Side-chain substitutions in a nanobody against the AbiEi antitoxin

The target was AbiEi, the transcriptional regulator and antitoxin of a type IV toxin-antitoxin system: MYNDTYHEKIRERITTSKRGTIFVISDFADISPTPTIKKVLSRLVQDKTIRRIMRGIYEYPIYNAFLDEYVAPSPHGIAKALARNFGWTIVPYEDAALNMLGISTQVPASWTYASDGPYKKYAYGNVTIQFKHTSNKDITNLSAKSALIIQALKAIGRDNMNDTFIKQFSDMLTLNEKESLLEDTKRSSAWISGTIRQICA

The starting nanobody was: EVQLVESGGGLVQAGGSLRLSCAASGFPFEIFIMGWYRQAPGKQRVVVASIDSNGATTYPDSVKGRFTISRDNAKNTVYLQMNSLKPEDTAVYYCAKLGGRPGNVEHWGQGTQVTVSS

In silico complex, binder last:
């Protein structure tokens, strides 16, 4: 009996991934129905191929042989898995966006994300991951880079915007990315849309 | 820490093909422009392909039609498919993370040697 075909396909997808990769049930929907995926993942947790981080969230873990323990899962990896599981679009919140774009050297202290989903908090150990609802026009159906730039503009603020920032943003975009950014921000607030037109000019 | 690790280089006959891979880590791969550069002996390092966050690609005339850059954002990997290889394609090929334009490289990989024999 090769009920093991689904088990081996799911195991193979996991074990050919980089260690530290975080999976949700829907990552295997092309292989088998949900009840079978859940059974296979449960067996893989029992045999320690993967670990369960929280309900529906699993990791192919990194083992630290020197310390004889597993490496803690990435909070950003957990956030992306949660977003994928619920169908949310997320982007690092305001100051984190500035840091990720290389405009600010300040490392943000929290794992907060702008989201088109509801306000939610999740905990794993001593780490809290927060999703703050934002207007659909600033995140939904936008490219990841466009959403990130909107968050970075919000972190700078209308009154602090200057030509130096506009040049920095302009210099990080290809012509194609500028075209997408203009389209993605048509419905943004007047000051964001106006600033984006300056960046893309 | 940004890491770019190239693989797939080697020796190939003229007219042949190679596929280079670059595994990226330590940055939000999907939003950055990625590129392939090459450096022939005694020459400066030059761009041979770039791909932006939206998947749009750019090539110089010397490789256009023969080389194809692609990216897999789920695997944080960028590829260079090289077809119809010529001896003048012999070089060390570098994966690069770009700041905003092909001429603005923020990080380099270690490089992989491609040698095309007659």
């Amino acid at each position: 009996m090769y009920n093991d075909t689904y088990h081996e396909k799911i195991r193979e997808r996991i074990t050919t991934s980089k260690r530290g990769t975080i999976f949700v049930i829907s990552d295997f929907a092309d292989i088998s129905p949900t009840p079978t995926i859940k059974k296979v993942l449960s067996r893989l947790v029992q045999d320690k191929t993967i670990r369960r981080i929280m309900r529906g969230i699993y990791e192919y873990p990194i083992y630290n042989a020197f310390l004889d323990e597993y490496v803690a899962p990435s909070p950003h990896g957990i956030a992306k898995a949660l977003a994928r599981n619920f169908g949310w679009t997320i982007v690092p919140y305001e100051d984190a966006a500035l840091n990720m774009l290389g405009i600010s050297t300040q490392v943000p202290a929290s794992w907060t994300y702008a989201s088109d989903g509801p306000y939610k908090k999740y905990a794993y150990g001593n780490v809290t991951i927060q999703f703050k609802h934002t207007s659909n026009k600033d995140i939904t159906n936008l490219s990841a880079k466009s959403a990130l730039i909107i968050q970075a503009l919000k972190a700078i603020g209308r009154d602090n915007m200057n030509d130096t920032f506009i040049k920095q943003f302009s210099d990080m975009l290809t012509l194609n990315e500028k075209e997408s950014l203009l389209e993605d921000t048509k419905r943004s607030s007047a000051w964001i849309s106006g600033t984006i037109r300056q960046i893309c000019a | 820490e940004v890491q770019l690790v190239e693989s797939g280089g080697g020796l190939v006959q003229a007219g042949g093909s190679l596929r280079l891979s670059c595994a990226a880590s330590g940055f939000p791969f999907e939003i950055f422009i990625m590129g392939w550069y090459r450096q022939a002996p005694g020459k400066q390092r030059v761009v041979v392909a770039s791909i932006d966050s939206n998947g749009a690609t750019t090539y110089p005339d010397s490789v256009k039609g023969r080389f194809t850059i692609s990216r897999d954002n789920a695997k944080n990997t960028v590829y260079l498919q090289m077809n119809s290889l010529k001896p003048e394609d012999t070089a060390v090929y570098y994966c690069a993370k770009l700041g905003g334009r092909p001429g603005n490289v923020e990080h380099w990989g270690q490089g992989t040697q491609v040698t095309v024999s007659s």

All structures and binding outcomes here were computed, and none was measured. Residues are numbered sequentially along each chain, not by an antibody scheme.

In the starting model, the binder's CDR1 lay against a largely hydrophobic patch formed by target Met100, Ala144, Lys145 and Leu148. CDR2 met a polar stretch comprising target Thr174, Asn176, Glu177 and Ser180, while CDR3 reached target Asp171. Each round altered the best design so far, and every substitution was in the binder.

1. Asp52 to His replaced a CDR2 residue that hydrogen-bonded to target Thr174 and Asn176 and sat against target Glu177, despite their like charges. The substitution was predicted to impair binding severely, and the starting design stayed. No reliable complex emerged, perhaps because an imidazole ring could not reproduce the bonding geometry of the short carboxylate.

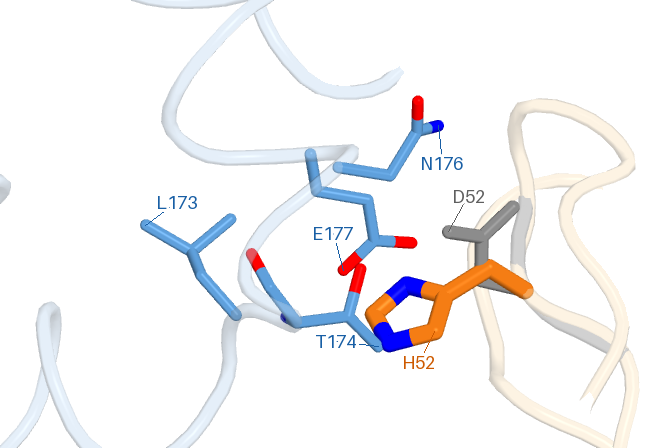
Asp52 to His, laid onto the earlier pose near target Thr174, Asn176 and Glu177, with the old side chain gray, the new one orange and target residues blue. These views use one predicted model apiece and draw its polar contacts as dashes; the discussion ignores those that don't recur across predictions.

2. Asp52 to Tyr was paired with Asn54 to Asp, changing the hydrogen-bond partners of target Thr174, Asn176 and Ser180. Computed binding went down sharply, and the binder could not be placed with confidence. The tyrosine may have crowded the site, or the new acid may have been repelled by target Glu177; the pair left this unresolved.

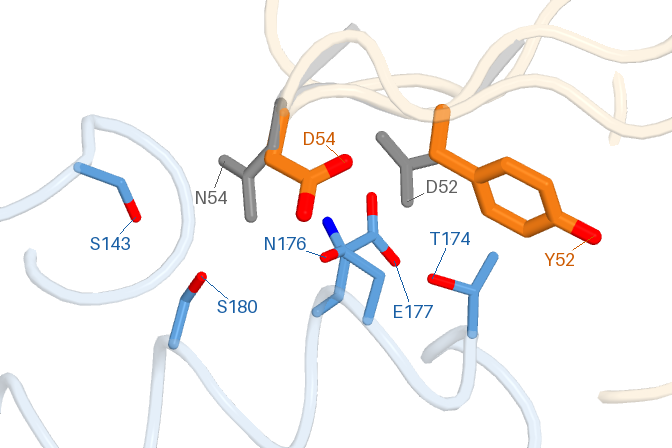
Asp52 to Tyr and Asn54 to Asp, overlaid on the earlier pose with target Thr174, Asn176, Glu177 and Ser180.

3. Asn54 to His and Arg101 to His altered, respectively, a residue hydrogen-bonded to target Ser180 and one salt-bridged to target Asp171. This variant was predicted to bind far worse. With no trustworthy model of its interface, neither histidine could be singled out.

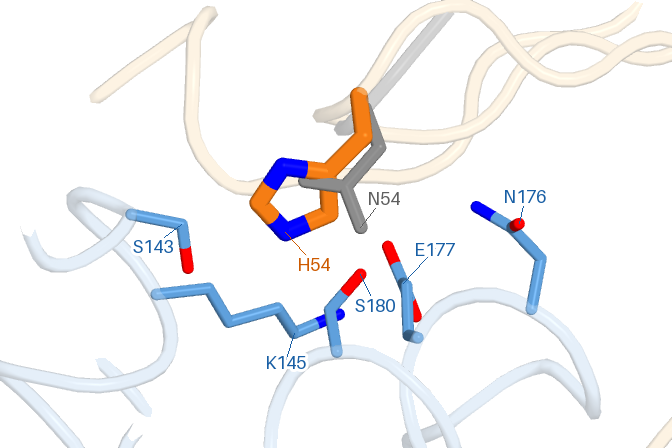
Asn54 to His, set on the earlier pose beside target Asn176, Glu177 and Ser180.

4. Ile33 to Ser shortened a CDR1 side chain that had rested on target Thr174. Computed binding went up, and this became the best design so far. The serine only grazed target Thr174 and Glu177, but contacts appeared elsewhere: binder Ser25 met target Lys18, binder Glu30 hydrogen-bonded to target His76, and binder Gly100 formed a backbone-to-backbone hydrogen bond with target Asp171. Removing a branched hydrophobic group from beside a polar surface probably let the nanobody settle more comfortably.

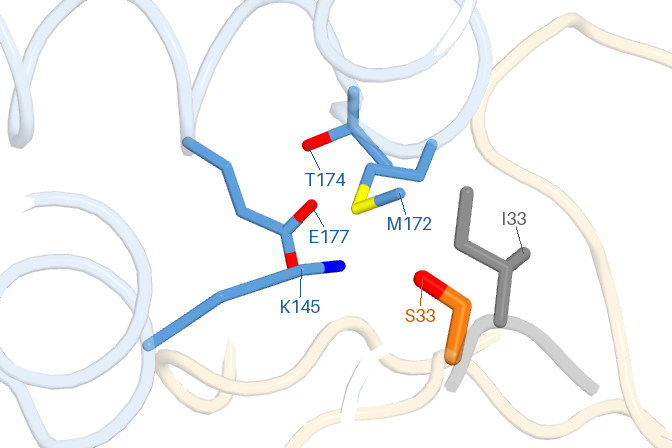
Ile33 to Ser, with target Lys145, Met172, Thr174 and Glu177.

5. Gly100 to Phe put a ring on the CDR3 residue whose backbone bonded to target Asp171. The variant was predicted to bind worse, so glycine was kept. The phenylalanine lay against target Met172, but the backbone hydrogen bond was gone. Glycine's conformational freedom may have allowed a close approach that was worth more than the added packing.

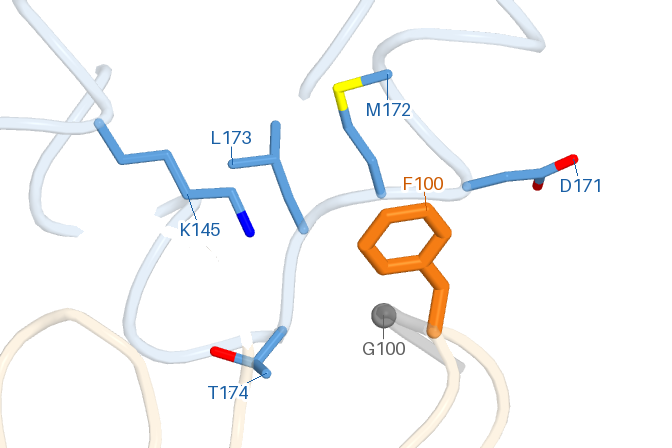
Gly100 to Phe, with target Asp171, Met172 and Leu173.

6. Glu30 to Gln neutralized a CDR1 residue that hydrogen-bonded to target His76 and formed a salt bridge with target Lys80. Computed binding was about the same, and the substitution was not carried forward. The glutamine merely brushed target Ala144, and binder Ser25 left target Lys18. The glutamate's bonds apparently added little net benefit, as is common where water competes for polar groups.

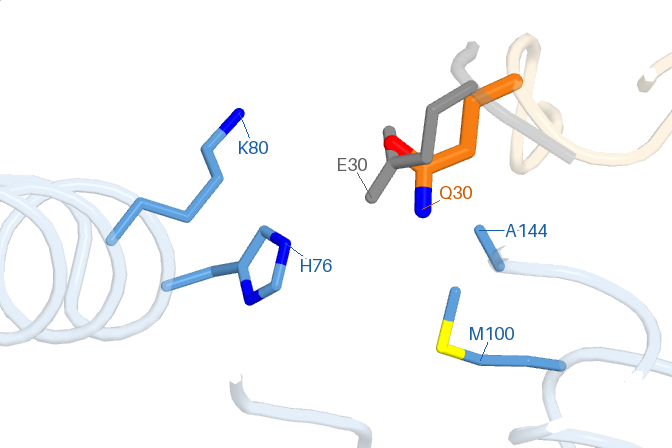
Glu30 to Gln, with target His76, Lys80 and Ala144.

7. Asp52 to Asn exchanged acid for amide at the residue bonded to target Thr174 and Asn176, next to target Glu177. It was predicted to impair binding greatly, and gave no dependable bound arrangement. One might have expected relief of charge repulsion to help. Instead, the result suggested that the carboxylate's strength as a hydrogen-bond acceptor outweighed that cost.

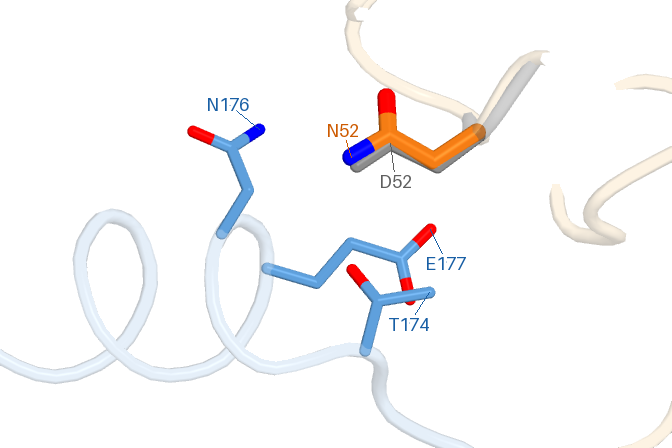
Asp52 to Asn, overlaid on the earlier pose with target Thr174, Asn176 and Glu177.

8. Ile31 to Trp came with Asn54 to Tyr. The isoleucine had touched target Leu148 and made a backbone hydrogen bond to target Lys145, while the asparagine bonded to target Ser180. Computed binding fell steeply, leaving the interface uncertain. Either large ring could have been too much for its site.

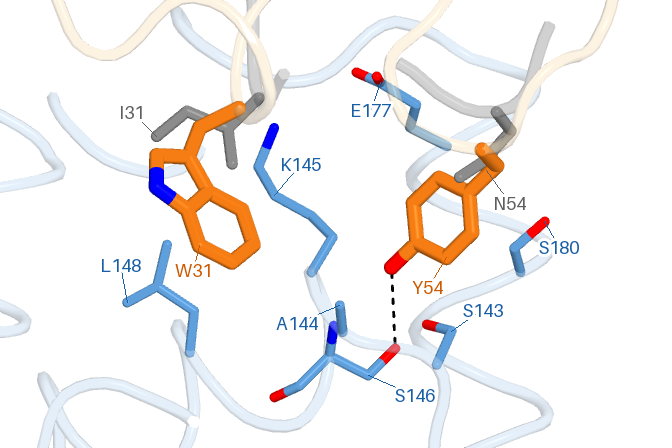
Ile31 to Trp and Asn54 to Tyr, with target Ala144, Lys145, Leu148 and Ser180.

9. Ser33 to Lys placed a long cation where the serine had lightly touched target Thr174 and Glu177. The nanobody was predicted to bind much worse, and no convincing complex formed in the model. Although an acidic partner was nearby, lack of room probably mattered more, consistent with serine having outperformed isoleucine.

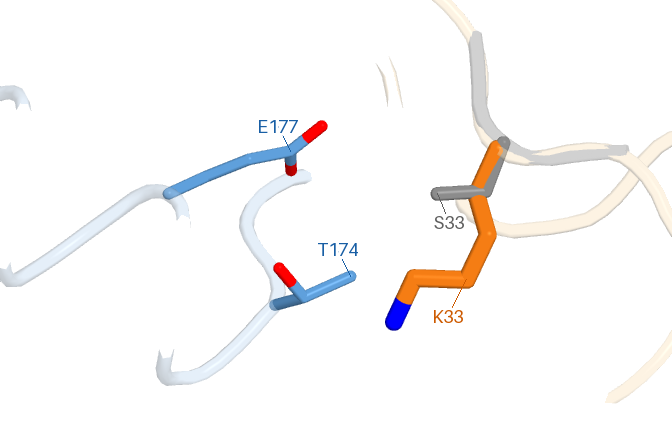
Ser33 to Lys, laid onto the earlier pose beside target Thr174 and Glu177.

10. Glu30 to Asp shortened the acid facing target His76 and Lys80, and Asp52 to Glu lengthened the one facing target Thr174 and Asn176. Together they were predicted to impair binding severely, with no reliable placement of the binder. Preserving charge was therefore not enough. The earlier sensitivity of binder position 52 made its extra methylene the likelier cause, though this was not tested alone.

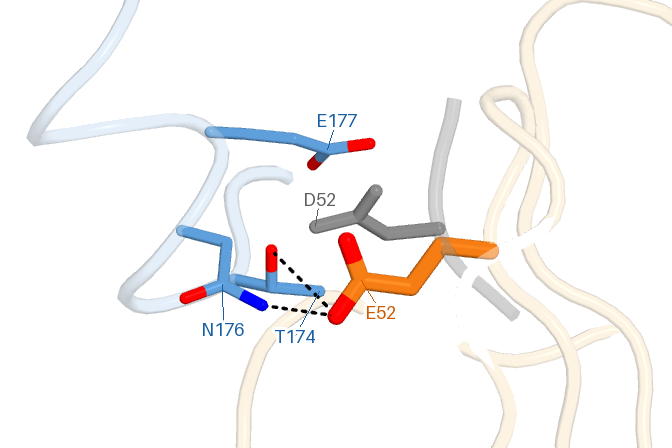
Asp52 to Glu, with target Thr174, Asn176 and Glu177.

11. Pro28 to Glu changed the residue lying on target Met100, and Asn54 to Pro changed the partner of target Ser180. Computed binding dropped a long way, and the contacts could not be read with confidence. A charge against methionine and a proline constraining the CDR2 backbone were both plausible liabilities.

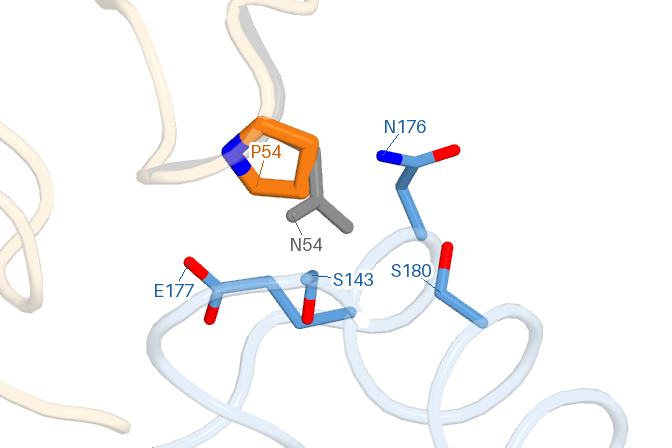
Asn54 to Pro, set on the earlier pose near target Asn176, Glu177 and Ser180.

12. Glu30 to Gly removed the side chain that reached target His76 and Lys80. Predicted binding was essentially unchanged, and the round 4 design remained the best so far. The glycine made no persistent contact with the target, strengthening the inference that this glutamate was dispensable.

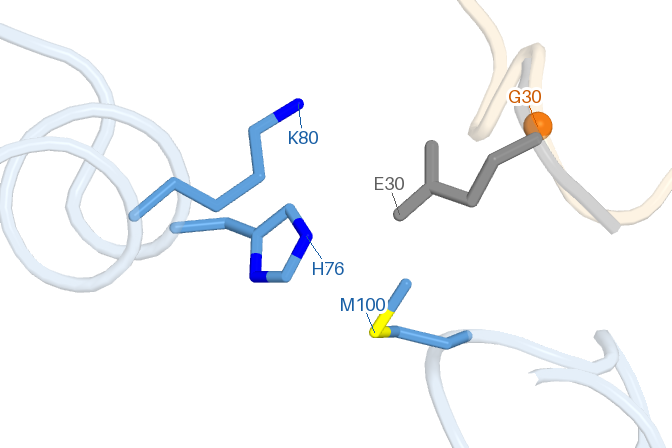
Glu30 to Gly, with target His76, Lys80 and Met100.

13. Ile31 to Phe was combined with Arg101 to Asp. The isoleucine had contacted target Lys145 and Leu148; the arginine had paired with target Asp171 but also lay near the positive target Lys167. The combination was predicted to improve binding and became the best design so far. Binder Phe31 kept the backbone bond to target Lys145 and spread across target Pro92, Ala144 and Leu148, while binder Asp101 only skimmed target Leu173, Thr174 and Leu175. Binder Glu30 gained packing against target Lys80, and binder Gly100 lost its bond to target Asp171. Fuller hydrophobic contact was a plausible explanation, but relief of repulsion from target Lys167 could also have contributed.

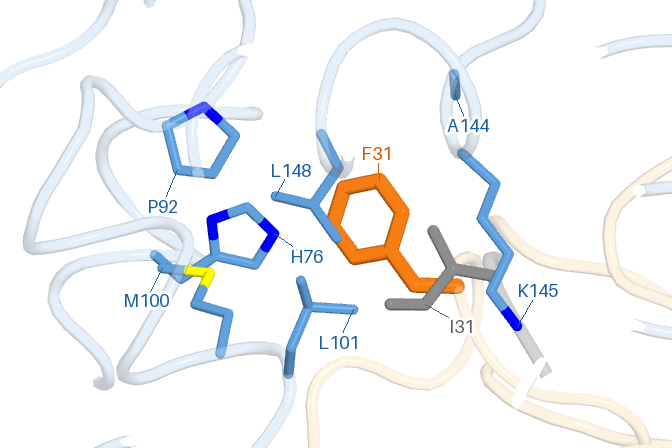
Ile31 to Phe, with target Pro92, Ala144, Lys145 and Leu148.

14. Ala56 to Tyr enlarged a CDR2 residue resting against target Asn176. Computed binding held roughly level, and alanine was retained. The tyrosine touched the same asparagine and found no new partner, suggesting that its extra bulk lay mostly in solvent.

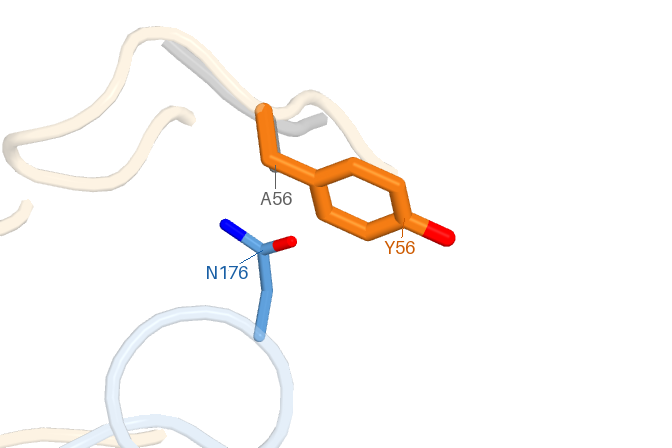
Ala56 to Tyr, with target Asn176.

15. Phe31 to Asp replaced the ring on target Pro92, Ala144 and Leu148, while Asp101 to Arg reverted a residue in slight contact with target Leu173 through Leu175. The variant was predicted to bind far worse and had no well-defined interface. It differed from the round 4 design only in having aspartate for isoleucine at binder position 31. That pointed to the cost of pressing a charge into the hydrophobic patch.

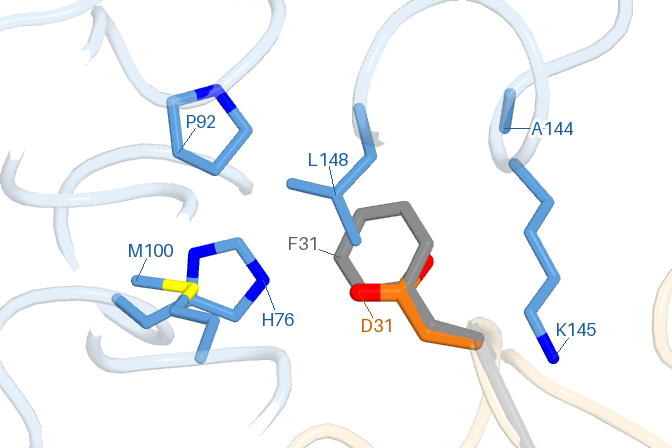
Phe31 to Asp, overlaid on the earlier pose with target Pro92, Ala144 and Leu148.

16. Asp52 to Asn was tried again, now in the binder carrying Phe31 and Asp101, where the aspartate still bonded to target Thr174 and Asn176. Computed binding went down, though less drastically than in round 7, and aspartate stayed. The asparagine kept those hydrogen bonds and the packing against target Glu177, and binder Asn54 gained a bond to target Asn176. The contacts alone did not explain the loss. Neutral hydrogen bonds may have been weaker, with the improved interface elsewhere holding the complex in place.

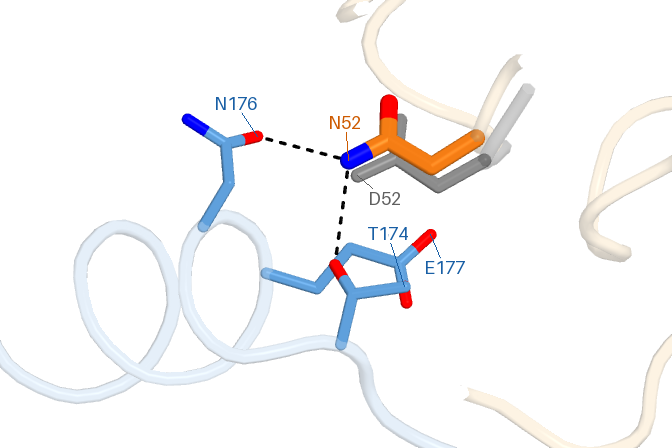
Asp52 to Asn, with target Thr174, Asn176 and Glu177.

17. Glu30 to Ser changed the partner of target His76 and Lys80. Alongside it, Ser53 to Arg replaced a residue that nestled against target Lys145 and bonded to target Glu177 through both backbone and side chain. The pair was predicted to impair binding heavily, yielding no credible complex. Since binder position 30 had tolerated glutamine and glycine, suspicion fell on the arginine, a bulky cation beside a target lysine, although it was not isolated.

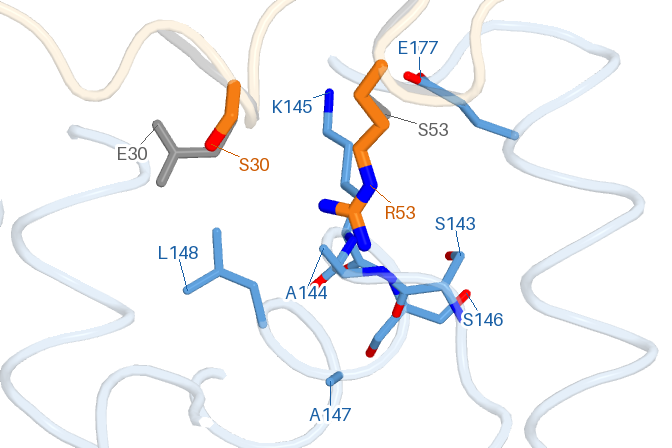
Ser53 to Arg and Glu30 to Ser, laid onto the earlier pose near target Ala144, Lys145 and Glu177.

18. Ala56 to Ser altered the contact with target Asn176, and Gly99 to Lys added a side chain where CDR3 had scarcely reached target Asp171, Met172 and Leu173. Predicted binding hardly moved, and neither substitution was kept. The serine still met target Asn176, and the lysine lay along target Asp171 and Met172. Both positions seemed permissive, though opposing effects could have cancelled.

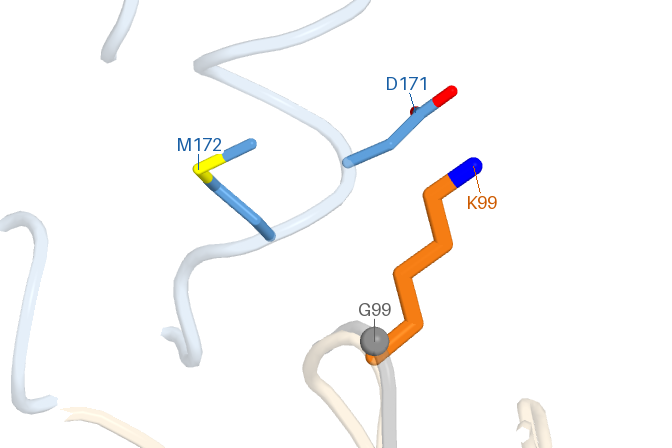
Gly99 to Lys, with target Asp171 and Met172.

The best design overall came from round 13. It carried Ile33 to Ser, Ile31 to Phe and Arg101 to Asp, had a confidently modelled interface, and was predicted to bind far better than the start.

Its sequence was: EVQLVESGGGLVQAGGSLRLSCAASGFPFEFFSMGWYRQAPGKQRVVVASIDSNGATTYPDSVKGRFTISRDNAKNTVYLQMNSLKPEDTAVYYCAKLGGDPGNVEHWGQGTQVTVSS

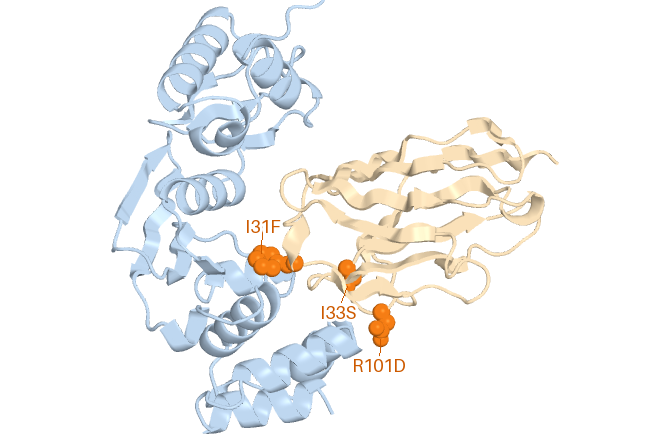
The whole final complex, with the target pale blue, the binder pale orange and the side chains that differ from the start as orange spheres.

Against this target, the predictions favored hydrophobic contact from CDR1 together with short polar side chains in CDR2. In CDR1, that meant Phe31 on target Pro92, Ala144 and Leu148, and a small serine at binder position 33. The phenylalanine's gain came jointly with binder Asp101, so the credit remained shared. In CDR2, the clearest preference was for Asp52 against target Thr174 and Asn176, where even asparagine fell short. Binder Pro28 on target Met100, binder Ser53 on target Glu177 and binder Asn54 on target Ser180 also looked worth keeping, although each was changed only in pairs.

Binder positions 30 and 56, and probably 99, allowed variety, and the salt bridges to target Lys80 and Asp171 were not required for predicted binding. The things to avoid in the binder were an acid at 31, a long side chain at 33, replacement of Asp52, phenylalanine in place of Gly100 and, more tentatively, bulky residues at 53 and 54.